Redesigning a helical minibinder against an SRPBCC family protein

The target is an SRPBCC family protein from a Gammaproteobacteria bacterium, and the sequence used may be one domain of a longer chain. Proteins of this superfamily typically fold around a deep, largely hydrophobic pocket that holds ligands.

Target sequence: MQSIRLEQELACPASAVWEIVSDVCRSDWVPMVDAIALDGDVRSFEMAGVGSIQERILEVDHDALRLRYSAISTPANIEHHLATICIVPDGDSCVLQWTTEIAPDQYADTVRGGMQLSIAELRKVLEP

The binder is a 93-residue minibinder, and the series began from this design: PPNPQELLAQFLIALQNLLSTIEERPPVNRRQLRRYRQGAEFLRQQAEQLAREFEEEEASEEERREFEEDLEEFYRVAEEVEEELEEFERRFQ

Predicted starting complex, target first:
């Protein structure tokens, strides 16, 4: 098992970022995904180049600005996946902290790559 | 330890599936086209990172030849995907 941690400073208020991240069906910042469907606490989507994915939303904490979710159906045989996104306010700016636990280890680089692409897309959505 | 040949084979299969998806469900607007292009670019970046890591490993001449042959096939399919997507991009001008 590996734990991947990325941090990104963003030149906008934490509330602007949290509004995007907490909307769990919003796909304009999710690379390779056109639309996300939600049924209860499970979101489902097709990810170009990857396949069909289902994720369970474990926590949406609007006070802590924390989202937690886990992949429950993937094309690859994932043994463990747990992701946490926290938005940490810093005046008129903020820091996005993204941690993903993943097993088996062979998928860590691919997961990191997807997280990096998502951060890049998020920055584009936040820019006018 | 990671098995580079297995990972590359998985990336190749995923790229072939993307090509089939584009042919079966062609993009109908720029947003869908962009999402397909992102998928192709993601797979290319994964294969390139794997290739760089493999160069630093000690491998037999046979293992290197097999990896390079699979990587050439990956790039051939990737070019086919790009040609399909470029055709659709011209349609959405």

The site on the target combines helix and loop. Its helical part includes Q106, Y107, D109, T110, G113, G114, E121 and K124; its loops contribute S27, D28, V30 to D34, A48, G49 and P104. It therefore offers greasy surface around M32 and V33, an aromatic ring at Y107, small residues at A48, G49, G113 and G114, and acidic groups at D34, D109 and E121. The starting binder meets it with helix 1 and helix 2. Structures and outcomes alike come from computational prediction, not measurement, and real binding may differ. Each mutant below is compared with the reference, meaning the best design up to that point.

The first mutant was E6->Q, on helix 1 of the starting design. E6 had no steady contact with the target, and the mutation removes a negative charge while keeping the side chain's size almost unchanged. The thing to know about E6->Q is that it is predicted to strengthen the interaction with the target. Q6 touched nothing either; the gains lay elsewhere, with binder P2 and L7 now resting against target Y107 and Q10 hydrogen-bonding to it. The contacts at position 6 do not explain the improvement. This mutant became the reference.

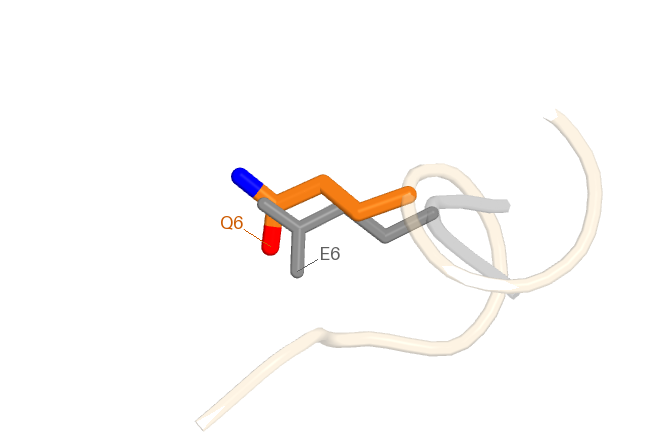
Close-up of E6->Q, with the old side chain in gray and the new one in orange; target residues would be blue, but none is close enough to be drawn. Each close-up shows one of several predicted models, with close polar atoms joined by dashes; the text follows the consensus of the predictions, so the two can differ.

Next came L18->K + Q46->N. In the reference, L18 on helix 1 sat against target A48, while Q46 on helix 2 both hydrogen-bonded to target T110 and lay against it. In the L18->K + Q46->N variant, predicted recognition of the target was far poorer. The model gave no reliable placement of the binder, so there are no new contacts to read. Putting a charge where a greasy side chain met an alanine, and shortening the side chain facing T110, may both have hurt, but the pair cannot be separated. The reference stayed as it was.

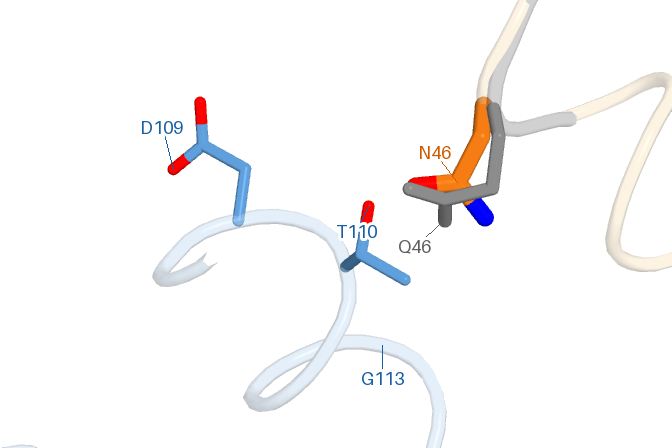
Close-up of Q46->N, laid onto the earlier design's pose, with target D109, T110 and G113.

L7->E was tried alone. L7, on helix 1, rested against target Y107. L7->E in the binder: likely a much poorer binder than the reference. E7 had no steady contact with the target, and the neighboring contacts from P2 and Q10 to Y107 went too. The probable reason is that a charged side chain is a poor partner for an aromatic surface that a leucine had covered. The mutation was dropped.

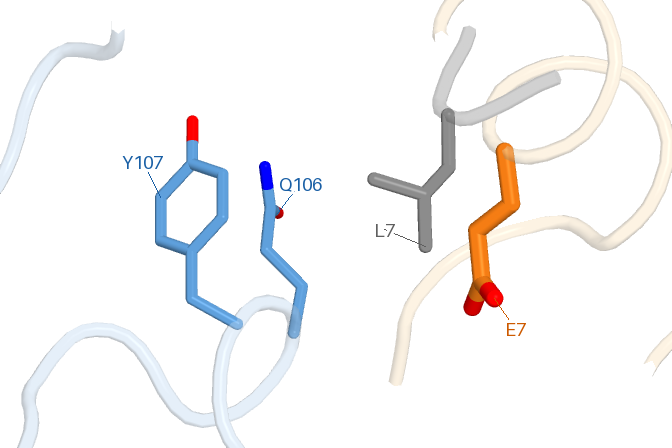
Close-up of L7->E, with target Q106 and Y107.

A14->R + F42->Y paired one mutation on each helix. A14 only just reached target G49, whereas F42 lay against target M32, T110, G113, G114 and L117. A14->R + F42->Y in the binder is expected to lower affinity for the target by a wide margin. R14 made only marginal contact with G49, V50 and A76. Y42 kept M32 and T110 but exchanged the two helical glycines and L117 for G49 and V50, and the contacts to Y107 from P2, L7 and Q10 disappeared. One inference is that the added hydroxyl did not suit a greasy spot, though the large arginine may share the blame. The reference was kept.

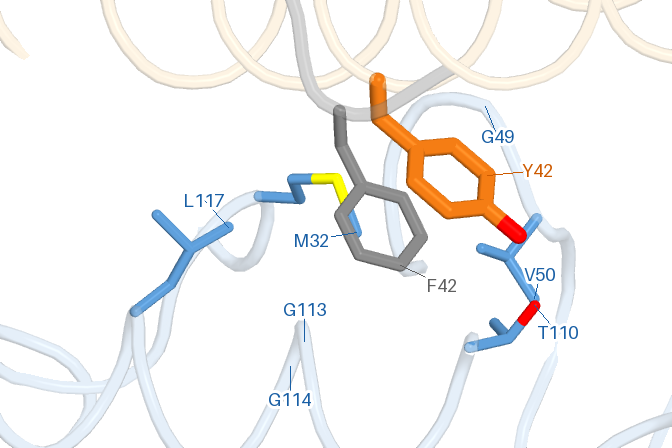
Close-up of F42->Y, with target M32, G49, V50, T110, G113, G114 and L117.

The next mutant, R35->K + E53->K, changed two helix 2 positions. R35 hydrogen-bonded to the backbone of target S27, D28 and V33, lay against M32 and V33, and formed a salt bridge with E121. E53 sat near target D109, acid facing acid. Carrying R35->K + E53->K, the binder is probably a stronger binder than the reference. K35 gave up the salt bridge with E121 but still hydrogen-bonded to the target backbone, at S27, V30 and V33, and still covered M32 and V33. K53 formed a salt bridge with D109, and replacing a repulsion with an attraction is a plausible source of the gain, although the two mutations were not tested apart. Both were carried forward in the new reference.

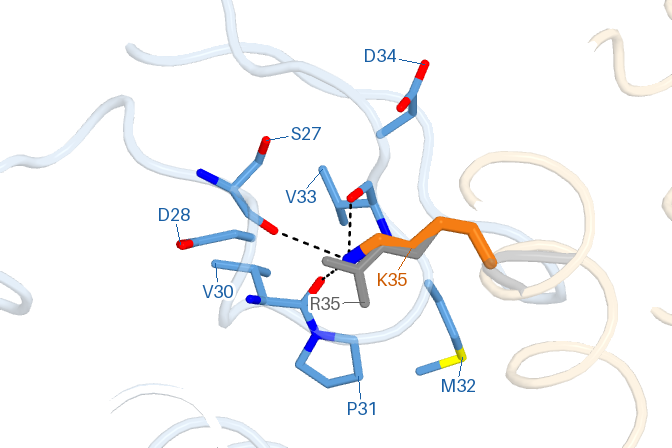
Close-up of R35->K, with target S27, D28, V30, P31, M32, V33 and D34.

Q10->M + A14->N followed, both on helix 1. Q10 hydrogen-bonded to target Y107 and lay against it; A14 still only grazed G49. Taken together, Q10->M + A14->N appears to be binding-neutral in the predictions. M10 kept its place against Y107 without the hydrogen bond, while N14 gained a hydrogen bond to the backbone of G49 and rested against it. A polar contact lost at one position and another gained nearby may roughly cancel. The reference did not change.

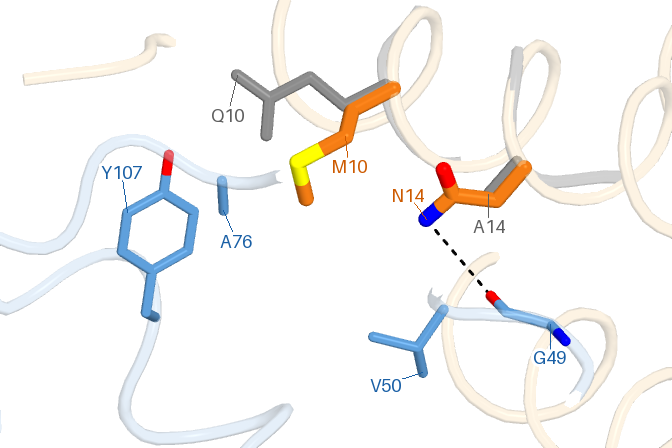
Close-up of Q10->M + A14->N, with target G49, V50, A76 and Y107.

T21->S trims one methyl group from a helix 1 residue that had no steady contact with the target. The thing to know about T21->S is that it is predicted to leave the interaction with the target about as it was. S21 made no contact either. Elsewhere, L18 came to rest on target G49 and P1 lost its place against P104. So small a change, at a residue that does not touch the target, would be expected to matter little. The reference stood.

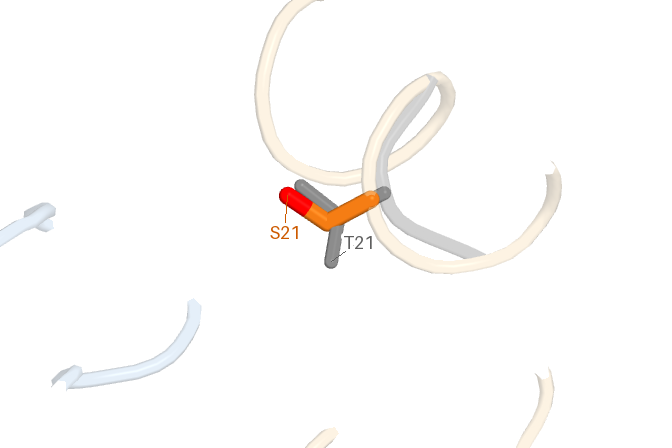
Close-up of T21->S, with no target residue close enough to be drawn.

R31->A + Q49->E altered two helix 2 residues. R31 formed a salt bridge with target D34 and hydrogen-bonded to its backbone, and Q49 lay against D109. In the R31->A + Q49->E variant, predicted recognition of the target was poorer. Neither A31 nor E49 kept a steady contact. K35 moved against D34 and L18 against G49, but P1 came away from P104, and P2 and Q10 no longer lay against Y107. The likely reason is electrostatic: one mutation removes a positive charge facing D34, and the other adds a negative charge near D109. The reference was retained.

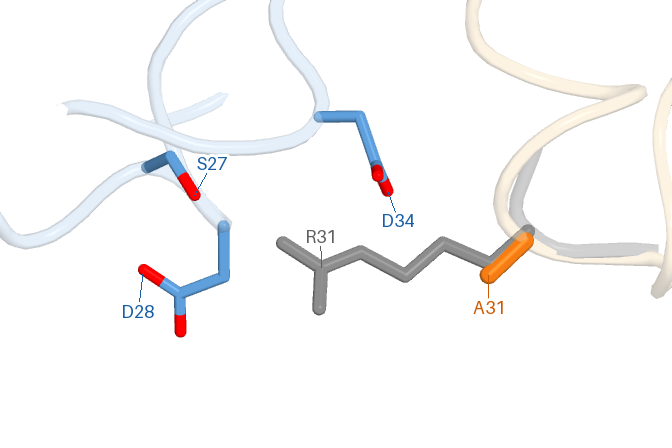
Close-up of R31->A, with target S27, D28 and D34.

R31->K + F42->S kept the positive charge at position 31 but cut the aromatic side chain at 42 down to a small polar one. R31 held D34 as before, and F42 lay against target M32, T110, G113 and G114. R31->K + F42->S in the binder: likely a much poorer binder than the reference. No dependable pose came out of the model, so the new contacts are unknown. Loss of the large greasy side chain at 42 is the more natural suspect, but the pairing leaves that unproven. Neither mutation was kept.

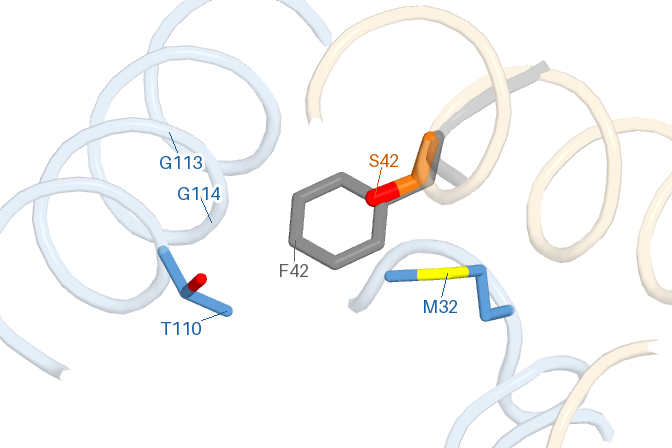
Close-up of F42->S, laid onto the earlier design's pose, with target M32, T110, G113 and G114.

A14->K + Q32->H came next. A14 grazed target G49, and Q32 on helix 2 hydrogen-bonded to D34. A14->K + Q32->H in the binder is expected to lower affinity for the target. K14 gained nothing beyond the same marginal touch on G49. H32 rested against D34 without the hydrogen bond, and P1, P2 and L7 lost their contacts with P104 and Y107. The lost polar contact at D34 may explain part of this; the share due to K14 is unclear. The reference remained in place.

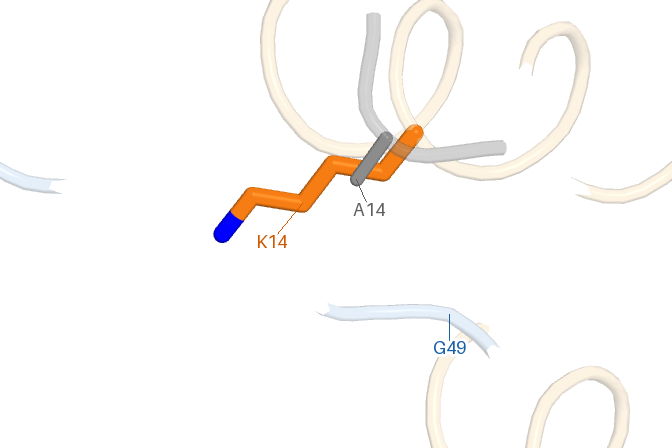
Close-up of A14->K, with target G49.

L18->Q tested position 18 alone, where the leucine sat against target A48. Carrying L18->Q, the binder is probably not much different from the reference in binding. Q18 made only slight contact with A48 and G49. An uncharged side chain of similar size seems to be tolerated there. The mutation was not carried forward.

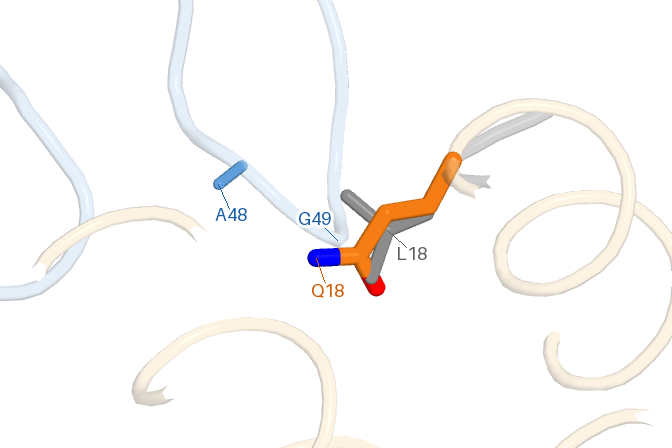
Close-up of L18->Q, with target A48 and G49.

F11->Q + Q38->N touched both helices. F11 made only marginal contact with target T110, while Q38 lay against P31 and M32 and hydrogen-bonded to the backbone of M32. Taken together, F11->Q + Q38->N appears to disfavor binding strongly in the predictions. Q11 had no steady contact, and N38 kept only P31. Y36 moved against A48, but the contacts of P1, P2 and L7 with P104 and Y107 were lost. The shorter asparagine probably cannot hold both P31 and M32, though losing the phenylalanine may matter as much. The reference was unchanged.

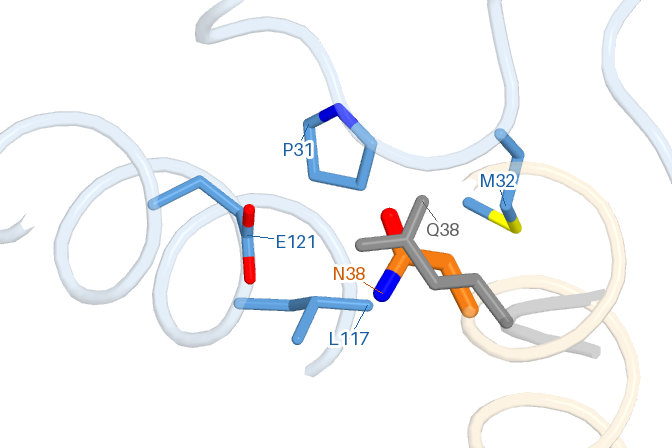
Close-up of Q38->N, with target P31, M32, L117 and E121.

L18->Y + K53->H returned to two positions already seen. L18 rested on target A48, and K53 formed the salt bridge with D109. The thing to know about L18->Y + K53->H is that it is predicted to weaken the interaction with the target severely. Y18 covered both A48 and G49, but H53 had no steady contact, and P1, P2 and L7 again came away from P104 and Y107. Histidine is a less dependable positive charge than lysine, so the lost salt bridge is a reasonable suspect, with the bulk of Y18 another. The reference held.

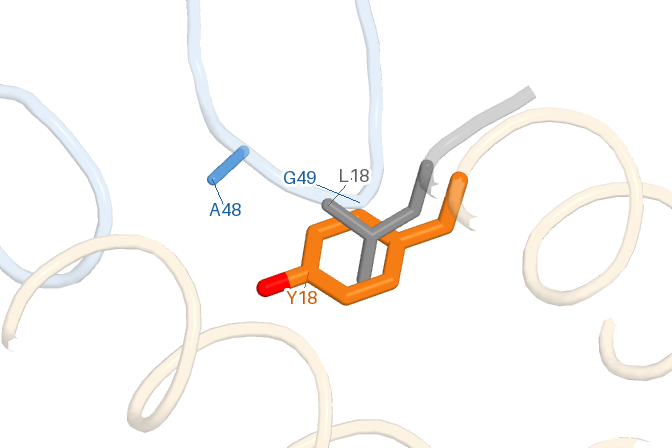
Close-up of L18->Y, with target A48 and G49.

R34->P was a single mutation in helix 2. R34 formed a salt bridge with target E121, although it also sat near the like-charged K124. In the R34->P variant, predicted recognition of the target was far poorer. P34 touched nothing steadily, and the P1, P2 and L7 contacts were lost as well. Proline removes the charge and also tends to disrupt a helix, so the result does not show how much the salt bridge alone is worth. The arginine stayed.

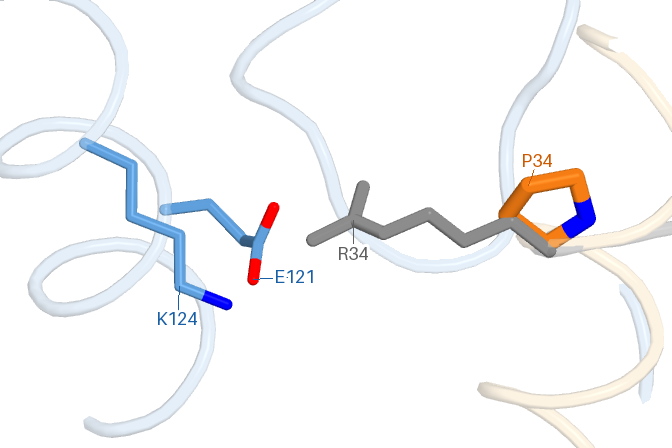
Close-up of R34->P, with target E121 and K124.

R31->Q + Q32->S changed neighbors that both engaged target D34, R31 through a salt bridge and a hydrogen bond to its backbone, Q32 through a hydrogen bond. R31->Q + Q32->S in the binder: likely a poorer binder than the reference. S32 kept its hydrogen bond to D34, but Q31 scarcely reached that residue. K35 moved against D34 and L7 shifted from Y107 to Q106, while P1 and P2 lost their contacts. Losing the positive charge opposite D34 is the likeliest cause, given that S32 still made its bond. The reference was kept.

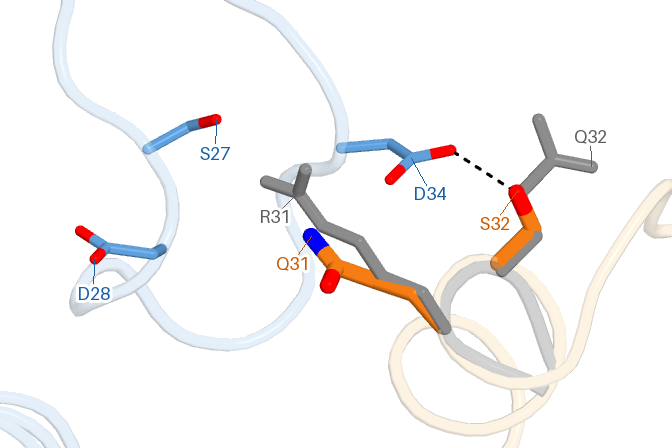
Close-up of R31->Q + Q32->S, with target S27, D28 and D34.

K35->Q + Q46->T changed two helix 2 contacts. K35 hydrogen-bonded to the backbone of target S27, V30 and V33 and covered M32 and V33; Q46 hydrogen-bonded to T110, side chain and backbone, and lay against it. K35->Q + Q46->T in the binder is expected to lower affinity for the target. Q35 lay against M32, V33 and D34 but made no hydrogen bonds, and T46 kept only its packing against T110. F42 gained V50 and L117, while Q10, Q32 and Q38 each lost a contact. Fewer polar contacts at both positions fit the result, without saying which counted more. Neither mutation was adopted.

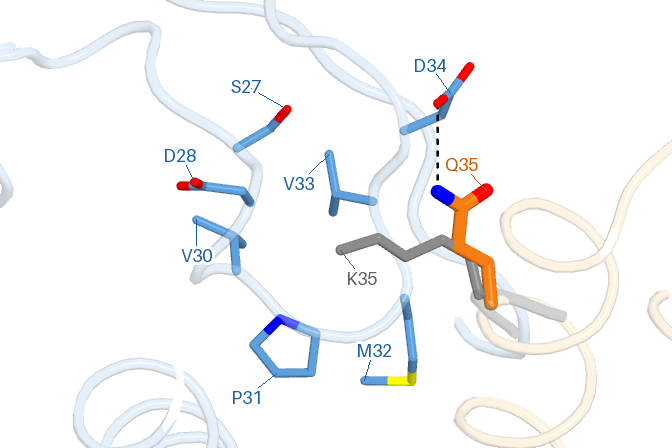
Close-up of K35->Q, with target S27, D28, V30, P31, M32, V33 and D34.

A14->Y put a large aromatic side chain, by itself, where A14 had just grazed target G49. Carrying A14->Y, the binder is probably a weaker binder than the reference. Y14 did gain contacts with G49 and V50, and Y36 moved against A48, but Q10 no longer lay against Y107 and L43 lost G49. The bulk probably cost more in the surrounding fit than its own contacts returned. The reference therefore stood.

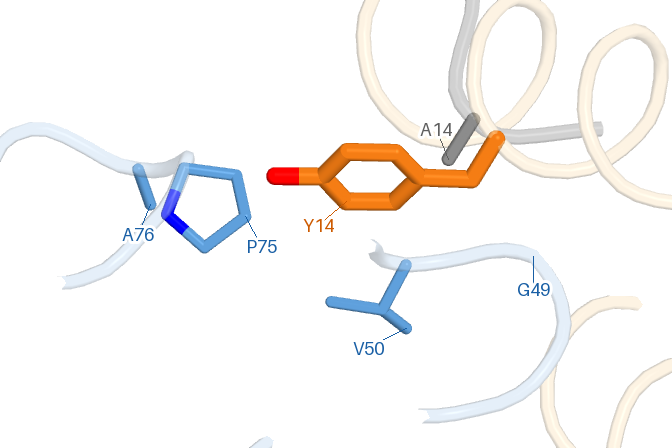
Close-up of A14->Y, with target G49, V50, P75 and A76.

The series ended there. The best design carries E6->Q, R35->K and E53->K, and is predicted to be a far better binder than the starting one, with a confidently modelled interface: PPNPQQLLAQFLIALQNLLSTIEERPPVNRRQLRKYRQGAEFLRQQAEQLARKFEEEEASEEERREFEEDLEEFYRVAEEVEEELEEFERRFQ

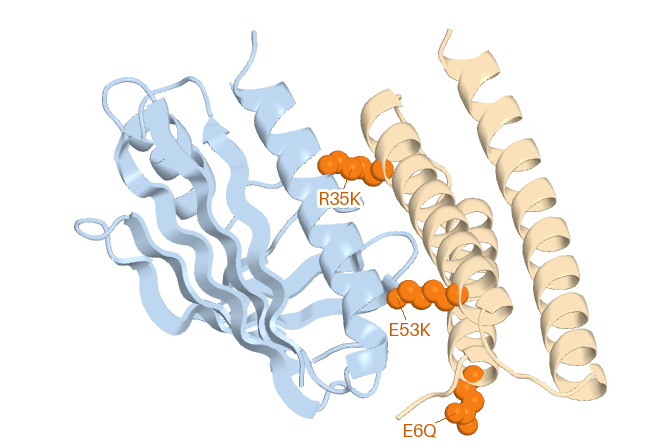
The whole final complex, with the target in pale blue, the binder in pale orange, and the side chains that differ from the start as orange spheres.

What this target wants from a binder, as far as the predictions go, is a greasy core framed by well-placed positive charge. At position 7 they favor a hydrophobic side chain against target Y107, and a glutamate there is clearly disfavored. At 42 they favor phenylalanine against M32, T110 and the helical glycines; tyrosine and serine both appeared in much poorer mutants, though always with a second mutation. Facing the acidic groups, they favor arginine at 31 for D34 and lysine at 53 for D109, again with the doubt that comes from paired mutations. Arginine at 34 pairs with E121, and proline there should be avoided. Lysine at 35 suits the backbone and greasy surface around M32 and V33, and glutamines at 38 and 46 supply hydrogen bonds that shorter replacements did not fully keep, though these positions too were only tested in pairs. Position 14 is best left small: tyrosine alone was worse, lysine and arginine came in poorer pairs, and asparagine was tolerated alongside Q10->M. Position 18 accepts leucine or glutamine, while lysine and tyrosine remain doubtful. Finally, E6->Q is a reminder that a useful mutation need not touch the target, and that its reason may stay unknown.